The target, a Mop domain-containing protein from Pseudomonadota: MKTSARNVFSGKVSALTAGAINTEVEITTDGGDKLVAIVTQASVRELGLALGKEAFALVKAPWVILMADDGEVRFSARNQLKGTVQKTSRGAINTDVVLALAGGTQVHAVVTNEAVTELGLKEGSPATALIKASHVVLGVPA

The starting design, an 80-residue minibinder: SKEDRARNTEEDLLTIMEIAEEYVGDEKKARKKAMKILSKRQARRAKKKGMSKKEAAKAMAVIKRIIKVVVEHVAEDANQ

Predicted complex (target, then binder):
């Protein structure tokens, strides 16, 4: 139960785009999957974030939004990660869904049982994970 | 090894996140609790690896910065 509540992605900083007070930081996994975080410029300095820096991205499973169709609806979420449903684990109220991305990354989402039914999410189904960049927490190795 | 560093970082990040969420609204208490747990954990790692005092202090400084960044992030998220 506790072990599937969060996603930790490991990779290297592949891009930084500085804004006025925040910086977009892209992490690329060894398999080529990409995740974007928005962090403060102070956090960039505190963590020493720079191109090639080893970094880790944490995303809480309930904050991953799943959709069955990536076609006609545009979303403001910076991370739109296409994959295939690898596993569903139904609980009393919620279902844990594991989405496999092309680069081998597994994304865990917690969605309502009603949403699983309405979206037709089953093993083998295509789905897209939507993750706001502000919901991505970054860390670096000590 | 690279794999050991990755595992340690994942473990620490998850621990800090749990503490930050538990003490949302009290960042000082969250940082204090995280420092207590992670300093003990890092001390064990430093001994196991035979780290010099300078290397151990440098690693602990990085952990302290991660604690600050994560606790602040969770607090900002809670205010949305």
């Amino acid at each position: 139960m506790k072990t599937s509540a969060r996603n930790v992605f490991s990779g290297k900083v592949s891009a930084l785009t500085a804004g006025a007070i925040n910086t977009e930081v892209e992490i690329t996994t060894d398999g080529g999957d990409k995740l974007v975080a928005i962090v403060t410029q102070a956090s960039v300095r505190e963590l020493g974030l720079a191109l090639g820096k080893e970094a880790f991205a944490l995303v809480k499973a309930p904050w991953v939004i799943l959709m069955a169709d990536d076609g006609e609806v545009r979303f403001s979420a910076r991370n739109q990660l296409k994959g295939t449903v690898q596993k569903t684990s139904r609980g009393a109220i919620n279902t844990d869904v594991v989405l496999a991305l092309a680069g081998g990354t597994q994304v865990h989402a917690v969605v309502t049982n009603e949403a699983v039914t309405e979206l037709g999410l089953k093993e083998g189904s295509p789905a897209t994970a939507l993750i706001k960049a502000s919901h991505v927490v970054l860390g670096v190795p000590a | 090894s690279k794999e050991d560093r990755a595992r340690n970082t994942e473990e620490d990040l998850l621990t800090i996140m749990e503490i930050a969420e538990e003490y949302v609204g009290d960042e000082k208490k969250a940082r204090k609790k995280a420092m207590k747990i992670l300093s003990k954990r890092q001390a064990r790692r430093a001994k196991k690896k035979g780290m010099s005092k300078k290397e151990a202090a440098k690693a602990m400084a990085v952990i302290k910065r991660i604690i600050k960044v994560v606790v602040e992030h969770v607090a900002e998220d809670a205010n949305q």

The site centres on a nonpolar patch of the target's strands, including V8, F56, L58 and V137, bordered by charged residues, a helix carrying E46 and L47, and the tail from V140 to A142. The binder covers it with its first and third helices. All structures and binding outcomes here are computed, not measured. Each trial makes one or more replacements in the template, the best binder so far.

In trial 1, predicted affinity for the target following R65K stays about level with the template's. Arginine and lysine alike only graze the target's E46 and L47 from the third helix, and keeping a long, positive side chain probably changes little. The template keeps R65.

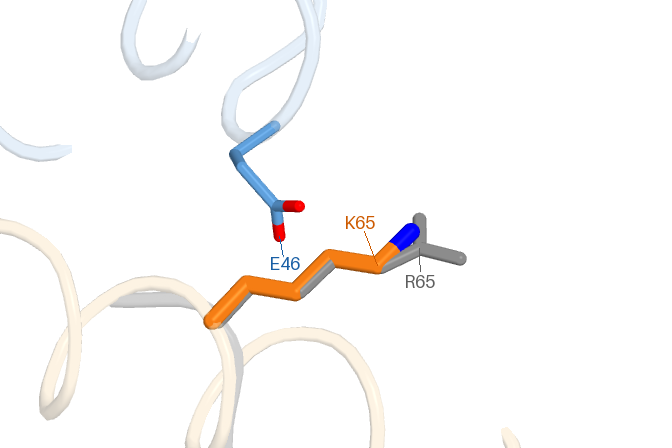
R65K beside the target's E46, with the old side chain gray, the new one orange and the target blue. These views use one predicted model apiece and draw its polar contacts as dashes; the text counts only contacts that most of the models share.

Owing to V69T, the modelled complex in trial 2 weakens sharply. On the third helix, V69 nestles against the target's S43, E46 and L47, whereas the variant has no reliable placement. Threonine is nearly the same size, so the likely problem is a hydroxyl where a methyl group used to pack.

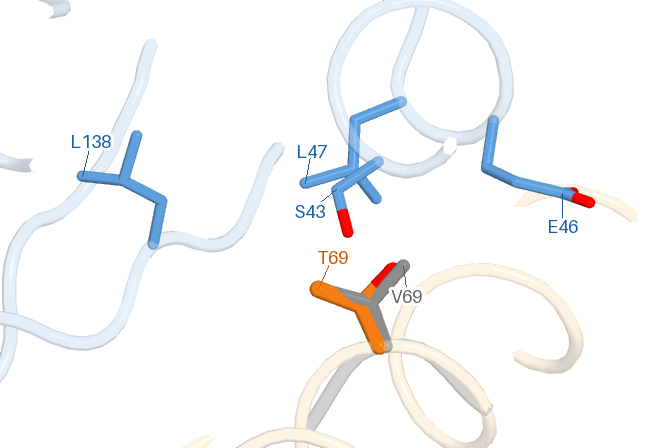
V69T laid onto the template's pose, with the target's S43, E46, L47 and L138.

With K2N/L13Q introduced in trial 3, predicted affinity falls steeply, and the binding mode becomes uncertain. In the first helix, K2 only brushes the target's E54, while L13 lies on its F56, L58 and G139. A polar amide on that greasy patch is the likelier culprit, though the pair does not isolate it.

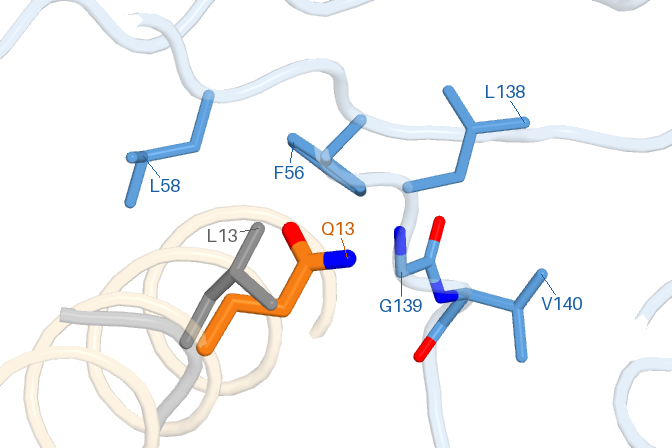
L13Q laid onto the template's pose, near the target's F56, L58 and G139.

The V62A variant of trial 4 is predicted to be a far worse binder than the template. V62, in the third helix, rests against the target's last residue, A142. Alanine may be too short to support the tail, and no convincing complex emerges.

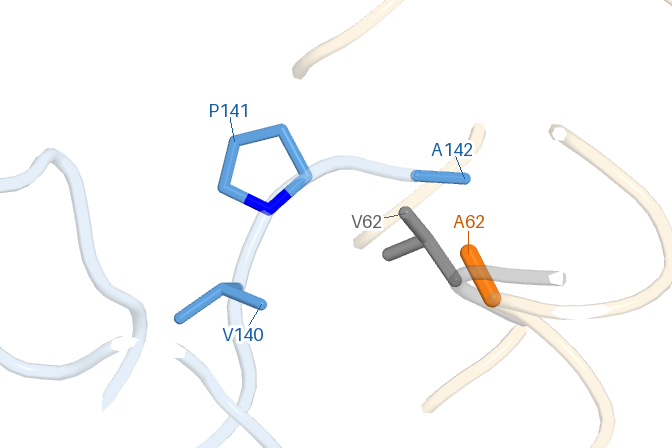
V62A beside the target's V140, P141 and A142.

In trial 5, grafting T9F onto the template greatly loosens its predicted grip. T9 fits among the target's F56, V140 and P141, where the first helix meets strand and tail. The variant finds no settled position, plausibly because a phenyl ring overfills that space.

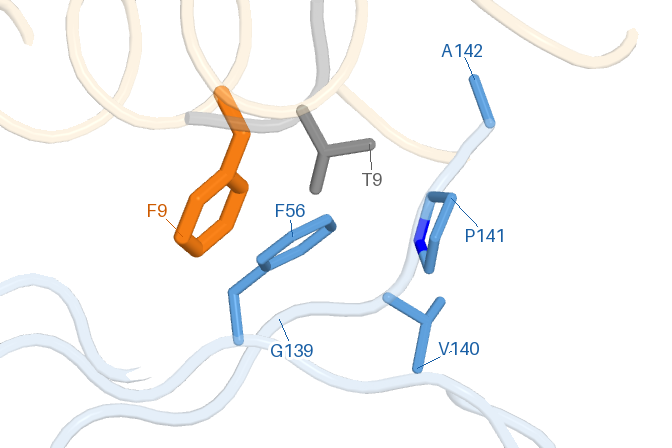
T9F with the target's F56, V140 and P141.

Following L13Y in trial 6, computed affinity drops far below the template's. Leucine's packing on the target's F56, L58 and G139 gives way to an uncertain arrangement. Tyrosine is larger and carries a hydroxyl, which suggests that this spot prefers a compact hydrocarbon.

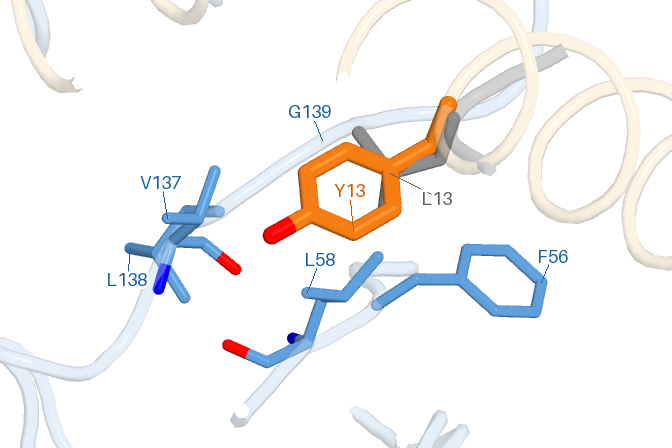
L13Y laid onto the template's pose, with the target's F56, L58 and G139.

Trial 7 brings in A6M, and the predicted complex weakens. The small first-helix alanine sits against the target's F56. Methionine is also nonpolar, so crowding is a reasonable guess, but the variant cannot be placed well enough to check.

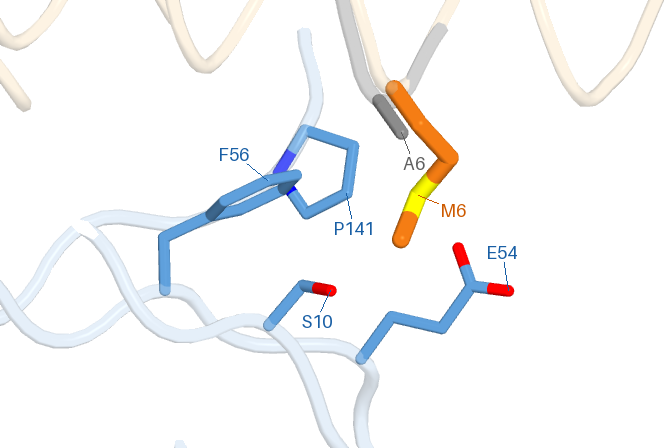
A6M near the target's S10, E54, F56 and P141.

With T9D introduced in trial 8, expected affinity plunges and no dependable structure of the complex results. Aspartate is close to threonine in size, but would put a charge among the target's F56, V140 and P141. Taken with T9F, this suggests that the position needs something both small and neutral.

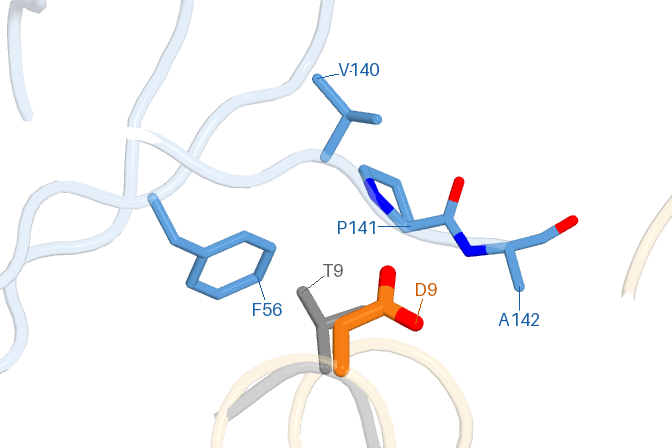
T9D laid onto the template's pose, with the target's F56, V140 and P141.

The L14P/K68N variant of trial 9 is modelled as a much poorer binder than the template, with no clear docking position. L14 normally contacts the target's R6, V8 and L58, and K68 forms a salt bridge with its E46. Proline probably distorts the first helix, while asparagine removes the charge on the third. Either could be responsible.

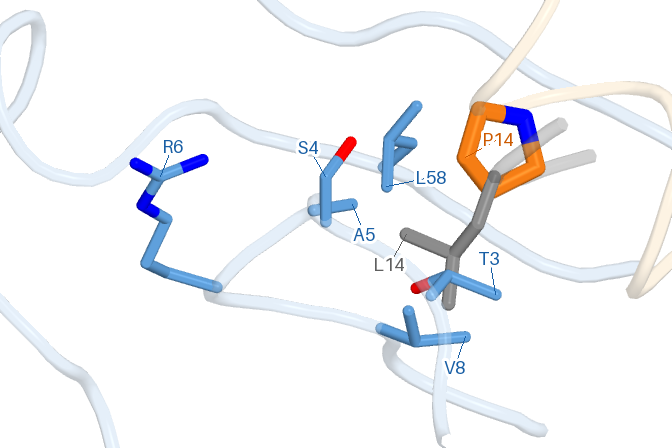
L14P near the target's R6, V8 and L58.

In trial 10, grafting H73Q onto the template improves its predicted grip. The third-helix histidine leans on the target's V137 and hydrogen bonds to the backbone of its S134. Glutamine keeps both interactions and also reaches the target's backbone at V136, which may explain the gain. H73Q is carried forward.

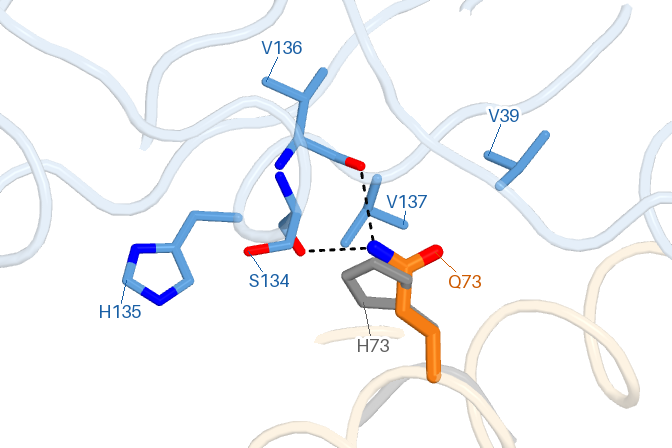
H73Q with the target's S134, V136 and V137.

Predicted affinity following L13I/I66Q, in trial 11, decreases relative to the new template. I13 keeps the target's L58 and G139 but trades its F56 for V137. Q66 swaps packing on the target's V140 for hydrogen bonds to its backbone at L138 and V140. Elsewhere, the binder's L14 and M17 lose some packing, and the target's R6 switches its salt bridge from the binder's E21 to E10. The new bonds apparently fail to repay the lost nonpolar contact, though neither replacement can be blamed alone.

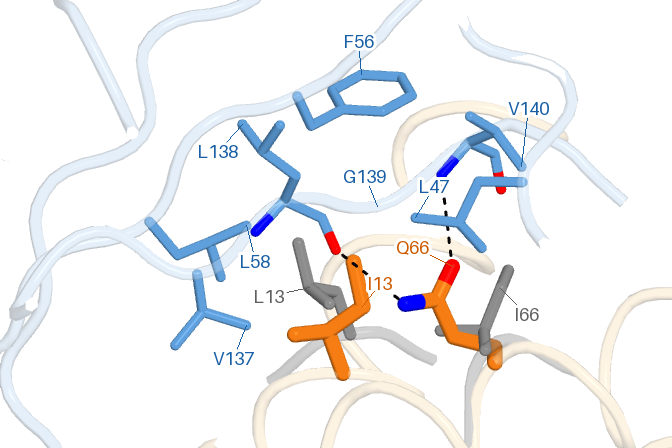
L13I/I66Q with the target's F56, L58 and V137 through V140.

Owing to R65A, the computed complex in trial 12 becomes far weaker. In the current template, R65 lies against the target's E46 and hydrogen bonds to its backbone. Alanine lacks both the reach and the donor groups, which may be why the binder's position becomes uncertain.

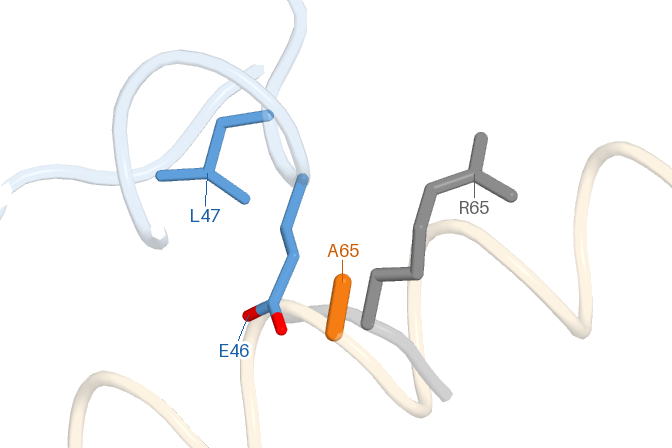
R65A beside the target's E46 and L47.

With D77I introduced in trial 13, predicted affinity rises. Near the end of the third helix, aspartate hardly engages the target's W63, S134 and H135, whereas isoleucine packs against W63 and H135. Aromatic rings plausibly make better neighbours for a hydrocarbon than for a carboxylate. The binder's R5 also gains contact with the target's P141, while its own A6, T9 and M17 give up some packing. D77I joins the template.

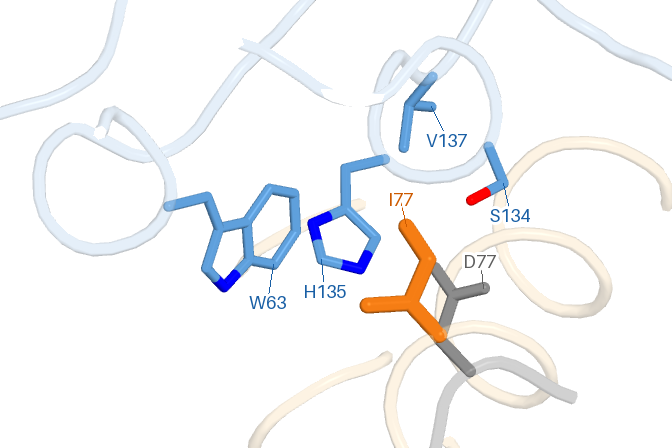
D77I with the target's W63, S134, H135 and V137.

The I77M variant of trial 14 is expected to be a worse binder than the template. Methionine retains the target's W63 and H135 and adds its V137, with mixed gains and losses elsewhere, so the contacts do not explain the result. Its greater flexibility may carry a cost. I77 stays.

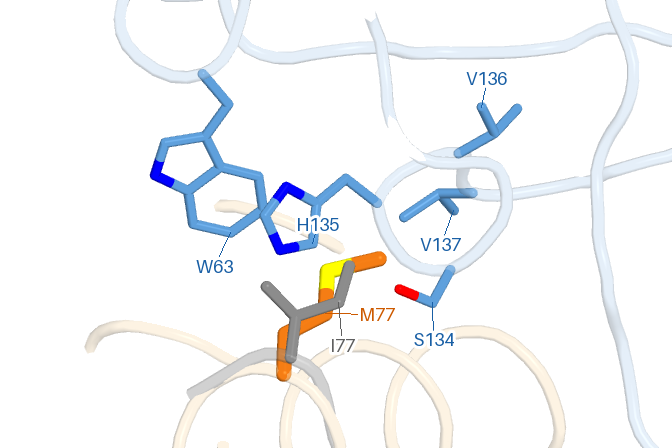
I77M with the target's W63, H135 and V137.

In trial 15, grafting A59K/Q73H onto the template tightens its modelled grip. On the third helix, A59 scarcely reaches the target's A142, but lysine lies against it and hydrogen bonds to its backbone. Q73, which in this template bonds to the target's backbone at L138, returns to a histidine that bonds at S134, and both touch the target's V137. The binder also gains a salt bridge from R5 to the target's E54, and packing from M17 onto the target's V137. Since glutamine beat histidine earlier, K59 is the more plausible source of the gain, but it is not tested alone. Both replacements are carried forward.

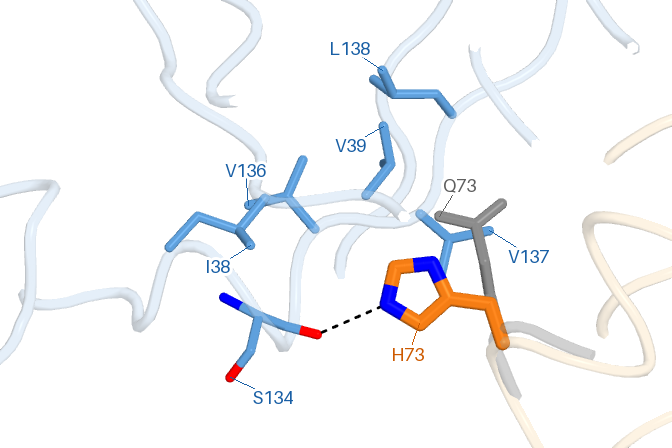
Q73H with the target's S134, V136, V137 and L138.

Following H73Y in trial 16, predicted affinity decreases drastically, leaving no trustworthy arrangement. Histidine and glutamine can each touch the target's V137 while bonding to the nearby backbone. Tyrosine's longer, rigid side chain probably cannot fit the same way.

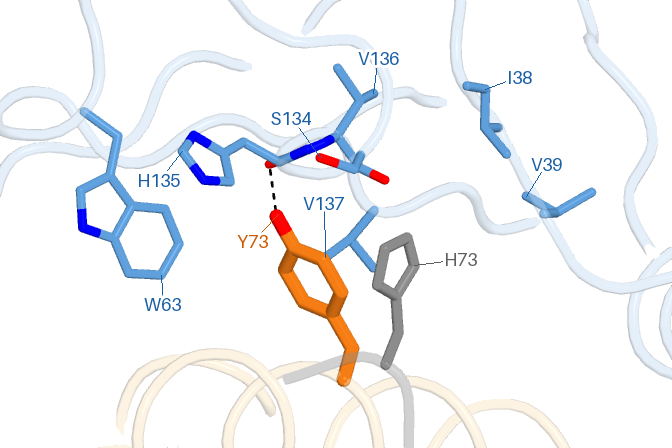
H73Y near the target's V39, S134 and V137.

With D4E in trial 17, the modelled complex remains about as strong as before. Neither acid makes lasting contact with the target from this first-helix position, so an extra methylene presumably matters little. The template keeps D4.

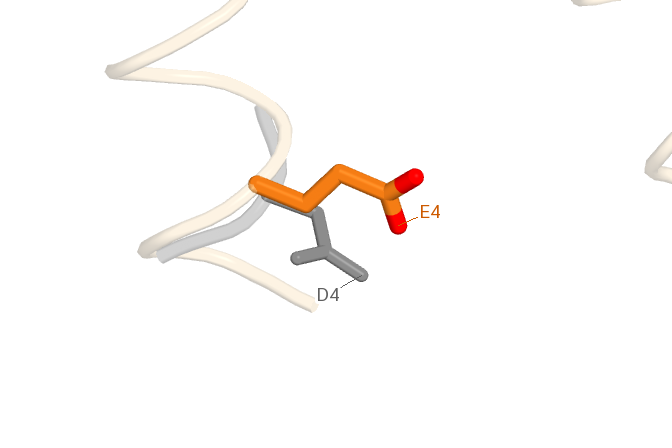
D4E, with no target residue close enough to be drawn.

With T9W/L13Y introduced in trial 18, computed affinity falls a long way, and the binder has no well-defined seat. In the template, T9 touches the target's F56 and P141, and L13 its F56, L58 and G139. Crowding by the large rings would agree with T9F and L13Y, although tryptophan's own share is unknown.

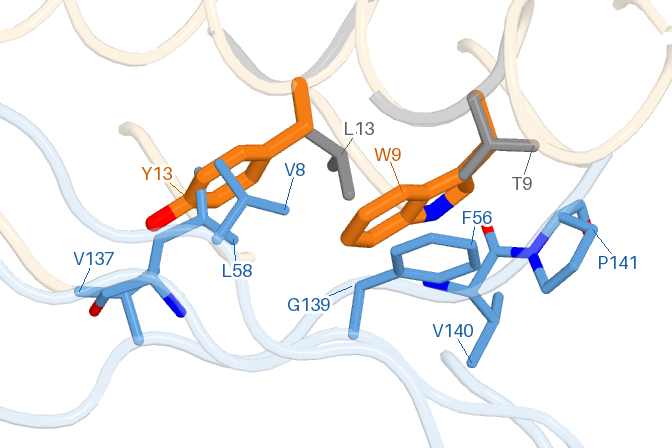
T9W/L13Y laid onto the template's pose, with the target's F56, L58, G139 and P141.

The I66E/V69I variant of trial 19 is predicted to bind far worse than the template, and its placement is unresolved. Glutamate puts a charge where I66 meets the target's V140, while isoleucine adds bulk where V69 meets the target's S43, E46 and L47. A buried charge, a tight fit or both could be at fault.

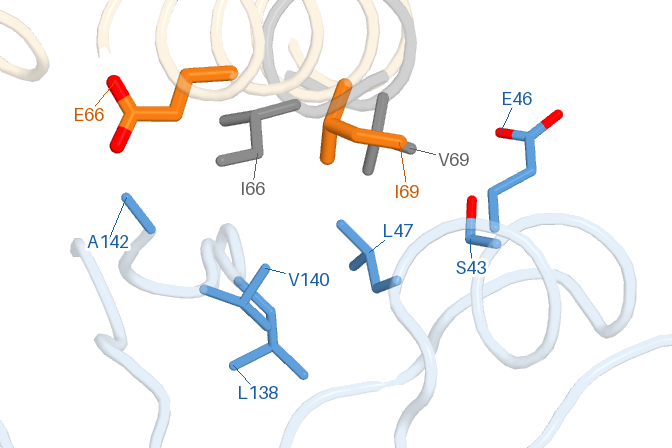
I66E/V69I with the target's S43, E46, L47 and V140.

The best design overall is the template from trial 15: SKEDRARNTEEDLLTIMEIAEEYVGDEKKARKKAMKILSKRQARRAKKKGMSKKEAAKKMAVIKRIIKVVVEHVAEIANQ

It differs from the start by A59K/D77I, with position 73 back at histidine. Its predicted binding is far better than the start's, and its interface is modelled with confidence.

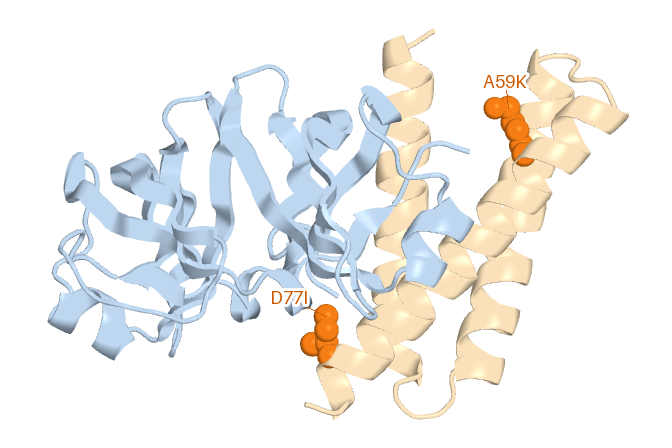
The final complex, with the target pale blue, the binder pale orange and the side chains that differ from the start as orange spheres.

Against this target, the predictions favor a closely fitted, mostly nonpolar core. On the binder's first helix, that means a small, neutral T9 and leucines at 13 and 14 over the target's strands. On the third, it means V62 and I66 along the target's tail, and V69 against the target's helix.

Around that core, they favor long, positive side chains at binder positions 65 and 68 near the target's E46, and probably at 59 near its A142. Position 73 suits histidine or glutamine, which can bond to the target's backbone. Position 77 does better with isoleucine than with aspartate or methionine against the target's W63 and H135.

The predictions argue against extra bulk at binder positions 6, 9, 13 and 73, trimming 62 or 65 to alanine, and adding charge at 9 or a hydroxyl at 69. Polar residues at 13 or 66 and proline at 14 also look unfavorable, though that evidence comes mainly from paired replacements.